The target is a DUF4926 domain-containing protein from Cyanobacteriota, possibly a single domain of it: MIKPELFDLVELLINLPEAKQFVGSQGTIVECFDNGKYEVEFSNEEGETIALCTLSEKEFIVVWQAKTKTWLSVSERL

The starting design is an antibody Fv, with heavy and light chains each numbered sequentially: VH: EVQLEQSGAELMKPGASVKISCKATGYDFNNYYMEWIKQRPGHSLEWIGEILISKGLLYYNEKVKGKVTFTADASSNTAYMQLSSLTSEDSAVYYCARDTRVFDYWGQGTTLTVSS VL: DIELTQSPATLSVTPGDSVSLSCRASQSVQSFLHWYQQKSHESPRLLIKYASTLMSGIPSRFSGSGSGTDFTLSINSVETEDFGVYFCQQDNSTPYTFGGGTKLDIK

Predicted starting complex, target first:
């Protein structure tokens, strides 16, 4: 599948109630760790950071790929 | 209140199959991973795997490949773990646990005894 | 697989003593290390997440420290309700793994 990379837009597959983010919430990868985890920033409509969450690949899908500047189709997101 | 209620103890013969249930209440069951953990007497806790019900995503520990099958029924908020071809090494307490990036709530455990 | 080694296997103490329990990882788990308590005939209970963050409702006499490969769970002034088995667990990488446990017994 698509390997997540820095600045990709991702969509949650799980709820994160402590961060007030839920399935379908979108965020941006702001750091990639060596263990397959990613720091994801969730922002409001004004660009202010609402939450920073450390997530594994199992917890989200990539919906927009920064390096190619392309939106991914449903089949590519899986 | 989050609660995970597991099915009762099982006494099984070698070669049989068993299905253990975990009924969730008090939270959005479909949108969290459910974890399964094995605890044999005198052994460490062993991670079996996890399921994300809403997406049908399944991840198994490689050591249990072919032994374990996860299923779920979203309408009844119940997760299931099936163990096949039982041996005495499958005798253990089995737990389900909710994953919120940590295993924060655990079921009460289901004791499985496999004896000839 | 990342192996977690807990020591000592058993620790016998009197209520009021302070203790430290060790968990060592075979490779770095960064801060993705969690501590559980399991009393006799009960399921595990999460005490500390991410090496040092105390879960809500857990007494402040419990604390955790460490990162990388060496982690410590400390209990200041052990109470009778604290006796049981303590496990560390990592979710740095799959498969998730647990330590063998440290049994905290009354002397």
């Amino acid at each position: 599948m698509i390997k997540p990379e820095l600045f990709d837009l991702v969509e949650l597959l799980i709820n994160l109630p402590e961060a007030k983010q839920f399935v379908g919430s979108q965020g941006t990868i702001v750091e990639c760790f060596d263990n397959g985890k990613y720091e994801v920033e969730f922002s409001n409509e004004e660009g202010e950071t609402i939450a920073l969450c450390t997530l594994s690949e199992k917890e989200f899908i990539v919906v927009w790929q920064a390096k190619t500047k392309t939106w991914l189709s449903v089949s590519e997101r899986l | 209140e989050v609660q995970l209620e597991q099915s009762g103890a099982e006494l099984m013969k070698p070669g049989a199959s068993v299905k253990i249930s975990c009924k969730a209440t008090g939270y959005d069951f479909n949108n969290y991973y459910m974890e399964w953990i094995k605890q044999r007497p005198g052994h460490s806790l062993e991670w079996i795997g996890e399921i994300l019900i809403s997406k049908g995503l399944l991840y198994y520990n490689e050591k249990v490949k072919g032994k374990v099958t996860f299923t779920a029924d979203a309408s009844s908020n119940t997760a299931y773990m099936q163990l096949s071809s039982l041996t005495s090494e499958d005798s253990a307490v089995y737990y389900c646990a909710r994953d919120t990036r940590v295993f924060d709530y655990w079921g009460q455990g289901t004791t499985l005894t496999v004896s000839s | 697989d990342i192996e977690l080694t807990q020591s000592p296997a058993t620790l016998s103490v009197t209520p009021g003593d302070s203790v430290s329990l060790s968990c060592r990882a075979s490779q770095s788990v960064q801060s993705f290390l969690h501590w559980y308590q399991q009393k006799s005939h009960e399921s595990p209970r999460l005490l500390i997440k991410y090496a040092s963050t105390l879960m809500s409702g857990i007494p402040s006499r419990f604390s955790g420290s460490g990162s990388g490969t060496d982690f410590t769970l400390s209990i200041n002034s052990v109470e009778t309700e604290d006796f049981g088995v303590y496990f560390c667990q990592q979710d740095n990488s799959t498969p998730y793994t647990f330590g063998g446990g440290t049994k905290l017994d009354i002397k």

The site on the target spans loop residues L13 to L16, V23, D34 and N35, strand residues K37, T54 and L55, and helical residues P17, E18, K58 and E59. All structures and binding effects described here are computed, and none has been measured. Each variant is compared with the working design, the best one so far.

## Variant 1: light 91

Light D91 in CDR-L3 hydrogen-bonds through its backbone to target K37. What does lengthening it with D91→E do?

Prediction: The substitution is harmless but brings no advantage, so D91 stays. Glutamate keeps the backbone bond and adds a salt bridge to target K37. The cost of ordering flexible, hydrated side chains may cancel that attraction.

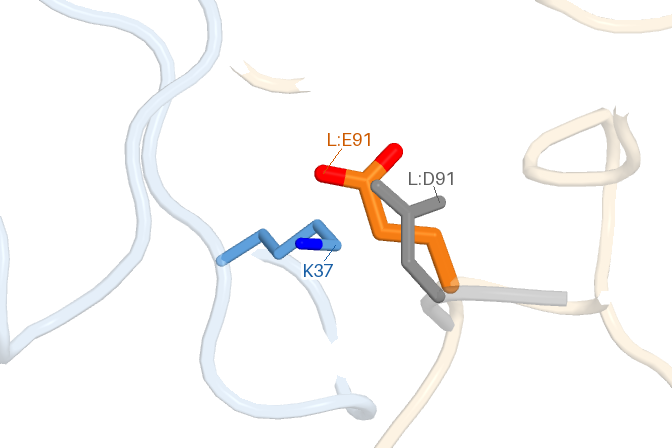
Light D91→E beside target K37, with the old side chain gray, the new one orange and the target's residues blue. In every panel, a dashed line is a polar contact in that particular model; the description keeps to bonds found in a majority of the models.

## Variant 2: heavy 31 and 32

In CDR-H1, heavy N31 shares a backbone hydrogen bond with target N15 and rests against target V23, while heavy Y32 lies on target N15 and P17. How do N31→D and Y32→R fare together?

Prediction: The variant comes out far behind and is dropped. The complex cannot be modelled reliably, so its contacts are unknown. Charges may suit this uncharged patch poorly, but neither substitution can be blamed individually.

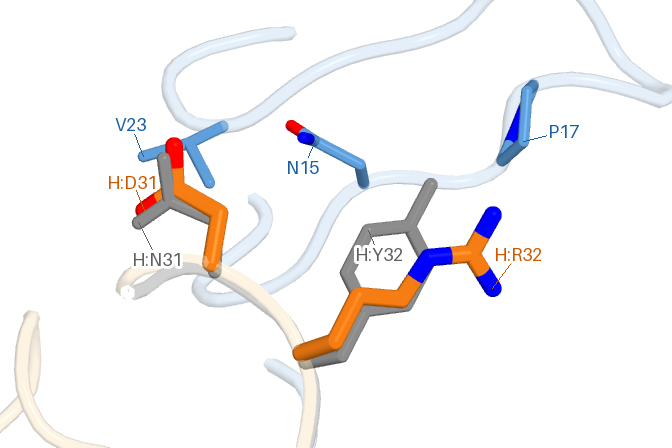
Heavy N31→D and Y32→R laid onto the earlier design's pose, with target N15, P17 and V23.

## Variant 3: heavy 59 and light 49

Heavy Y59 in CDR-H2 leans on target K58, and light K49 in the framework forms a salt bridge with target E18. What follows from heavy Y59→F with light K49→M?

Prediction: The pair is predicted to bind worse and is set aside. F59 still meets target K58, and light N92 adds a backbone bond to target N35, but M49 makes no lasting contact. The lost salt bridge is the likelier cause, though it is not tested alone.

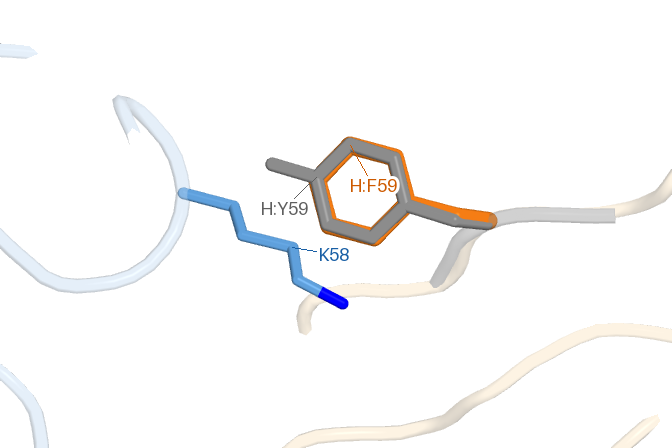
Heavy Y59→F beside target K58.

## Variant 4: light 32 and 91

Light F32 in CDR-L1 covers target K37 and T54, and light D91 bonds to the same lysine through its backbone. What is the effect of F32→I with D91→S?

Prediction: This combination is very harmful and is discarded. No trustworthy binding arrangement emerges. Losing a flat ring, a negative charge near target K37, or both could be responsible.

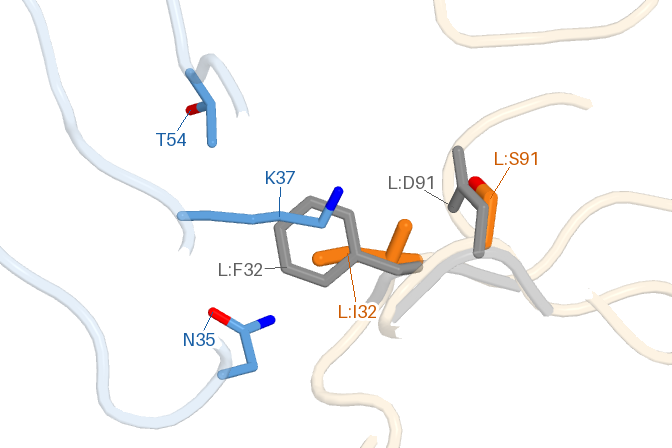
Light F32→I and D91→S laid onto the earlier design's pose, with target N35, K37 and T54.

## Variant 5: light 94

Light T94 in CDR-L3 has no consistent contact with the target. What happens with T94→D?

Prediction: The substitution is helpful and enters the working design. D94 forms a salt bridge with target K58, which already pairs with heavy E50. An idle position now supplies a complementary charge, which probably explains the gain.

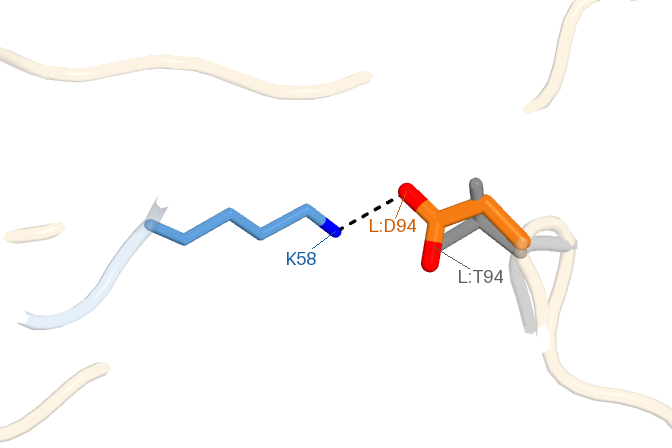
Light T94→D beside target K58.

## Variant 6: heavy 33

Heavy Y33 in CDR-H1 lies against target I14 and K58 and hydrogen-bonds to that lysine's backbone. How does Y33→S compare?

Prediction: Binding is predicted to be much worse, and Y33 stays. The variant has no dependable modelled placement. Serine retains a hydroxyl, but presumably lacks both the reach for the bond and the bulk to fill the space.

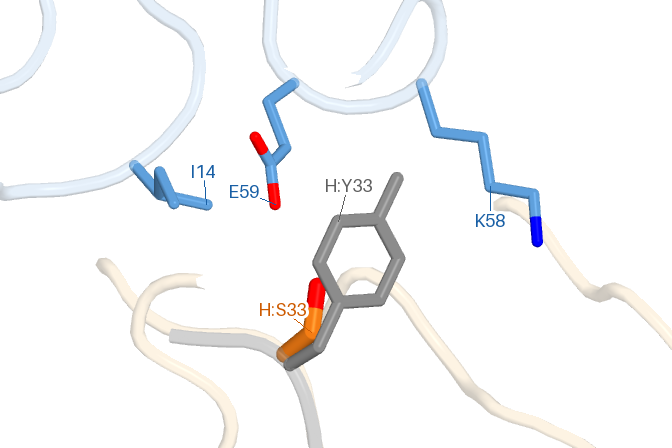
Heavy Y33→S with target I14, K58 and E59.

## Variant 7: light 94

Light D94 forms a salt bridge with target K58. What does reversing its charge with D94→R do?

Prediction: The reversal is harmful, so D94 remains. Arginine touches target K58, bringing positive charges together. Heavy E35 and D99 gain salt bridges to that lysine and heavy E50 gains packing against it, while light K49 loses its bridge to target E18. Repulsion and the lost bridges apparently outweigh the new contacts.

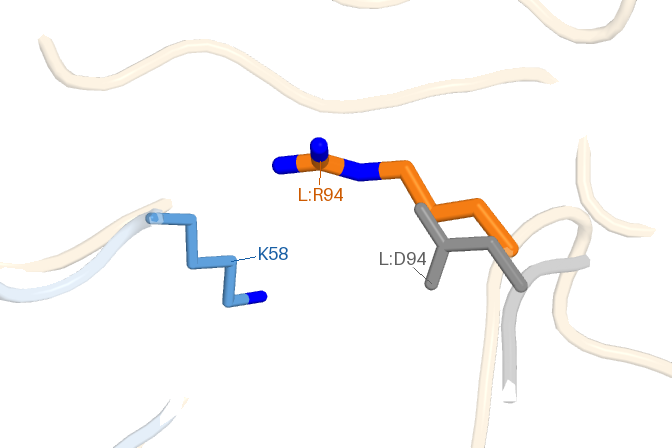
Light D94→R beside target K58.

## Variant 8: heavy 53 and light 93

Neither heavy I53 in CDR-H2 nor light S93 in CDR-L3 regularly touches the target. What comes of heavy I53→P with light S93→R?

Prediction: The variant comes out ahead, and both substitutions are carried forward. R93 hydrogen-bonds to the backbone of target D34 and lies along target N35, while P53 stays out of contact. Arginine's reach offers the visible explanation, but proline could help by stiffening its loop, so the credit cannot be divided.

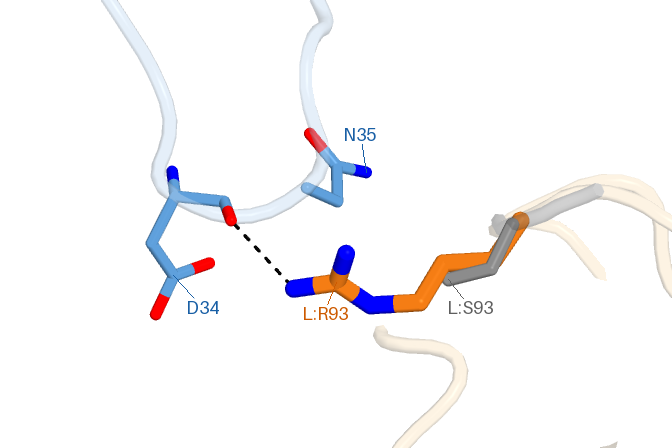
Light S93→R with target D34 and N35.

## Variant 9: heavy 33

Heavy Y33 touches target I14 and K58 and bonds to the lysine's backbone. How does the larger ring of Y33→W fare?

Prediction: Tryptophan is predicted to bind worse and is not kept. It preserves the contacts with target K58, but both it and heavy L52 lose their packing on target I14. With serine also behind, this space seems to fit tyrosine's particular size and shape.

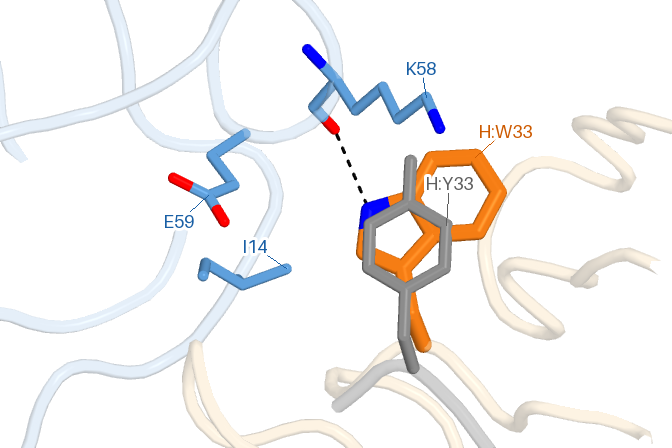
Heavy Y33→W with target I14, K58 and E59.

## Variant 10: heavy 31 and light 32

Heavy N31 bonds backbone to backbone with target N15 and touches target V23, while light F32 covers target K37 and T54. What results from heavy N31→I with light F32→L?

Prediction: The pair falls far behind, leaving the working design unchanged. I31 keeps its predecessor's contacts and adds packing on target N15, but heavy D28 loses its bond to that residue. L32 meets target K37 and no longer T54. Either substitution could be costly, although both variants that remove the light F32 ring fare badly.

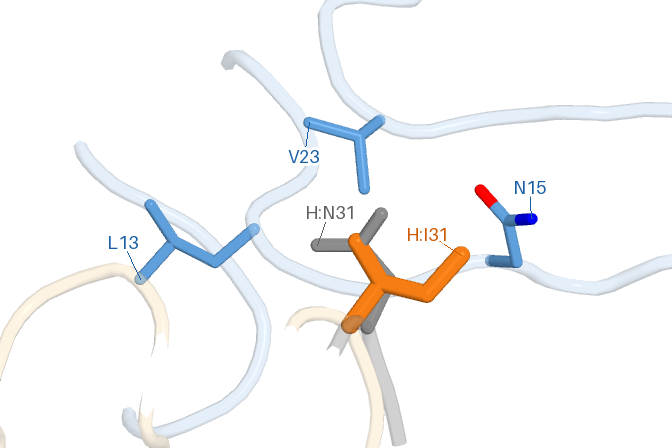
Heavy N31→I with target L13, N15 and V23.

## Variant 11: heavy 59

Heavy Y59 rests its ring on target K58. What does Y59→W change?

Prediction: The substitution is harmless, with no clear benefit, and Y59 is retained. Tryptophan lies against the same lysine. This suggests that an aromatic face is enough here and the tyrosine hydroxyl is dispensable.

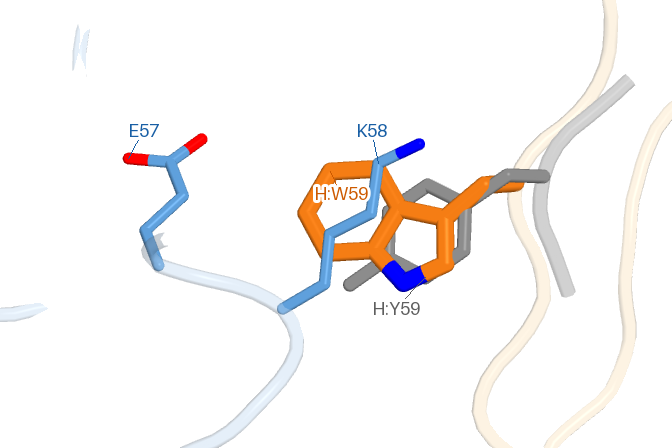
Heavy Y59→W with target E57 and K58.

## Variant 12: heavy 101

In the working design, heavy R101 in CDR-H3 contacts target L16 and E59 and hydrogen-bonds to the backbone of target T54. What is the effect of R101→T?

Prediction: Threonine comes out behind and is dropped. It only grazes target L16, T54, L55 and E59, and heavy D99 now sits near the like charge of target E59. The short, branched side chain probably cannot reach far enough.

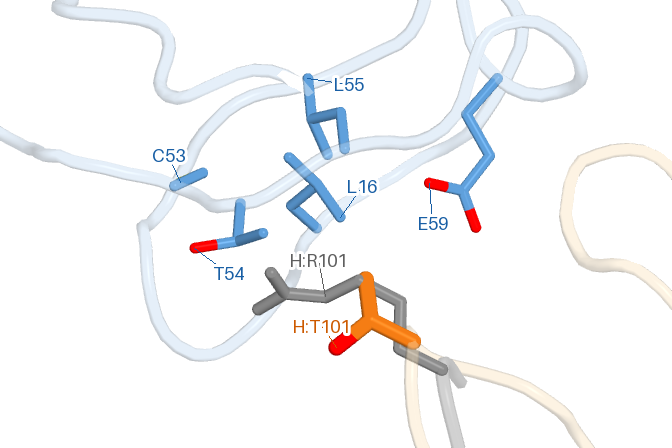
Heavy R101→T with target L16, C53, T54, L55 and E59.

## Variant 13: heavy 101

Heavy R101 still meets target L16, E59 and the T54 backbone. How does R101→Q fare?

Prediction: This variant is predicted to bind better and becomes the working design. Glutamine keeps the packing on target L16 and the bond to the T54 backbone, and adds a hydrogen bond to target E59. Reach and well-placed hydrogen bonding seem to matter more here than positive charge.

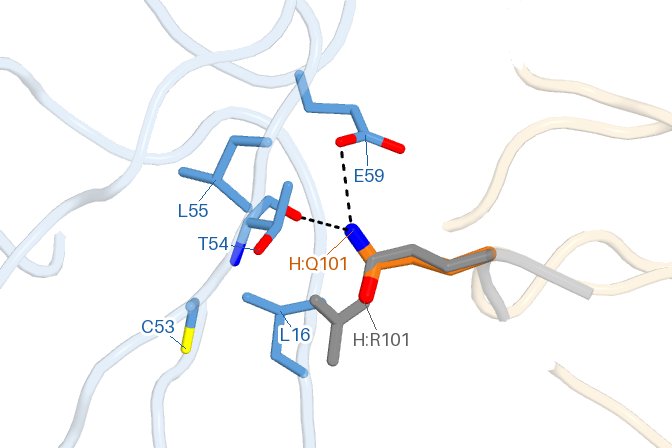
Heavy R101→Q with target L16, C53, T54, L55 and E59.

## Variant 14: heavy 57 and 59

In CDR-H2, heavy L57 brushes target L13 and K58, and heavy Y59 leans on that lysine. What do L57→D and Y59→E do together?

Prediction: The pair is strongly harmful and is discarded. Neither acid forms a salt bridge with target K58: heavy D57 loses contact and heavy E59 hardly reaches it. Heavy L52 and K55 leave target L13, light D91 loses its bond to target K37, and heavy D99 nears the like charge of target E59. New contacts from heavy N31 to target N15 and light Q30 to target D34 do not compensate. Lost nonpolar surface and crowded negative charge may both contribute.

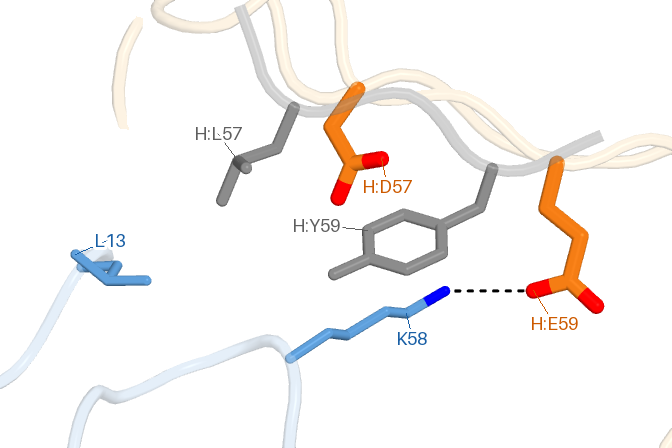
Heavy L57→D and Y59→E with target L13 and K58.

## Variant 15: light 31

Light S31 in CDR-L1 makes no persistent contact with the target. What follows from S31→N?

Prediction: The result is essentially unchanged, and S31 stays. Asparagine does not engage the target either, so this polar exchange probably has little to act on.

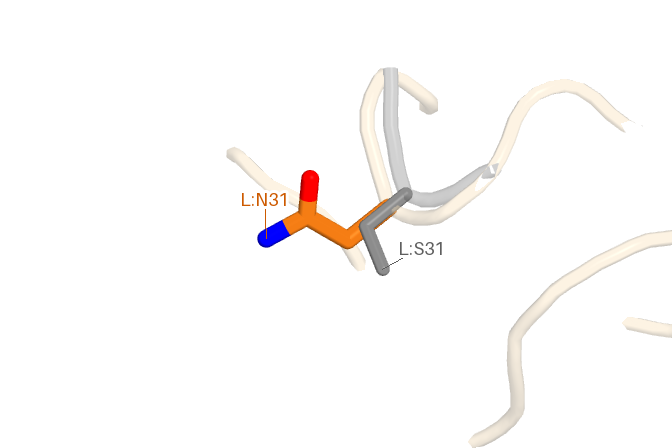
Light S31→N, with no target residue close enough to be drawn.

## Variant 16: heavy 101

Heavy Q101 rests on target L16 and hydrogen-bonds to target E59 and the T54 backbone. What happens with Q101→S?

Prediction: Serine is predicted to bind far worse, so Q101 remains. The hydrogen bonds disappear, leaving only faint contact with those target residues. As with threonine, a polar group seems of little use on so short a side chain.

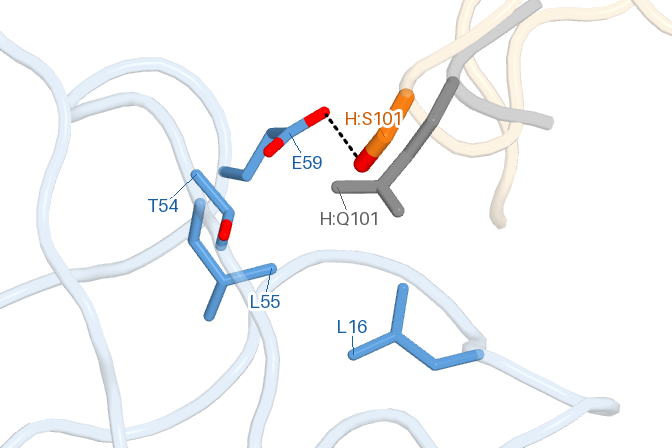
Heavy Q101→S with target L16, T54, L55 and E59.

## Variant 17: heavy 28

Heavy D28 in CDR-H1 hydrogen-bonds to target N15. How does D28→A compare?

Prediction: The substitution is harmless but no improvement, and D28 is kept. Alanine scarcely meets target N15, while heavy N31 gains packing there. The bond may be worth little, or the new packing may make up for it.

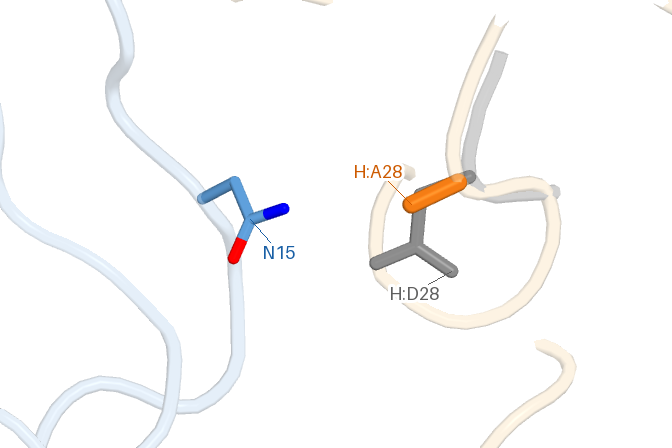
Heavy D28→A beside target N15.

## The resulting design

The best design overall is variant 13, which carries heavy I53→P and R101→Q with light S93→R and T94→D. It is predicted to bind far better than the starting design, with a confidently modelled interface.

Its sequence is: VH: EVQLEQSGAELMKPGASVKISCKATGYDFNNYYMEWIKQRPGHSLEWIGEILPSKGLLYYNEKVKGKVTFTADASSNTAYMQLSSLTSEDSAVYYCARDTQVFDYWGQGTTLTVSS VL: DIELTQSPATLSVTPGDSVSLSCRASQSVQSFLHWYQQKSHESPRLLIKYASTLMSGIPSRFSGSGSGTDFTLSINSVETEDFGVYFCQQDNRDPYTFGGGTKLDIK

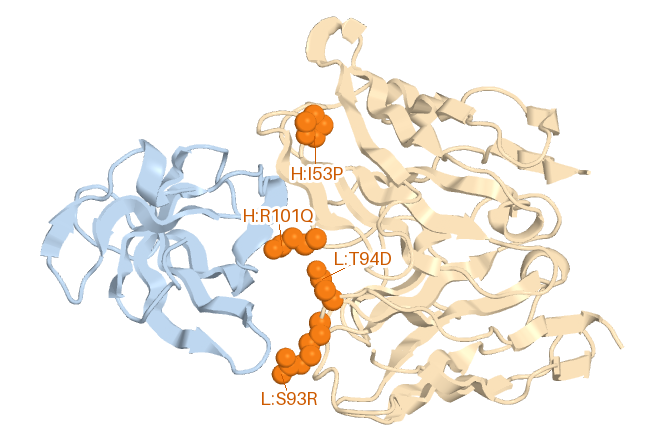
The final complex, with the target pale blue, the binder pale orange and the side chains that differ from the start as orange spheres.

## What this target wants

The predictions favor surrounding target K58 with aromatic rings and well-placed acids. Heavy 33 prefers tyrosine, which also reaches target I14, whereas heavy 59 accepts tyrosine or tryptophan. Heavy E50 and light D94 supply salt bridges, and light Y96 adds a hydrogen bond in the final model. Heavy 101 needs a long polar side chain to span target L16, T54 and E59, with glutamine the best of those tried.

Evidence from paired substitutions is less certain. It favors keeping heavy N31 and Y32 by target N15, light F32 over target K37 and T54, and light K49 opposite target E18. It also supports light R93 by target D34 and N35, together with heavy P53.

The predictions argue against short side chains at heavy 33 or 101, tryptophan at heavy 33, arginine at light 94, and acids at heavy 57 and 59 together. An added salt bridge does not guarantee a gain, as light 91 shows, and a lost hydrogen bond need not be costly, as heavy 28 shows.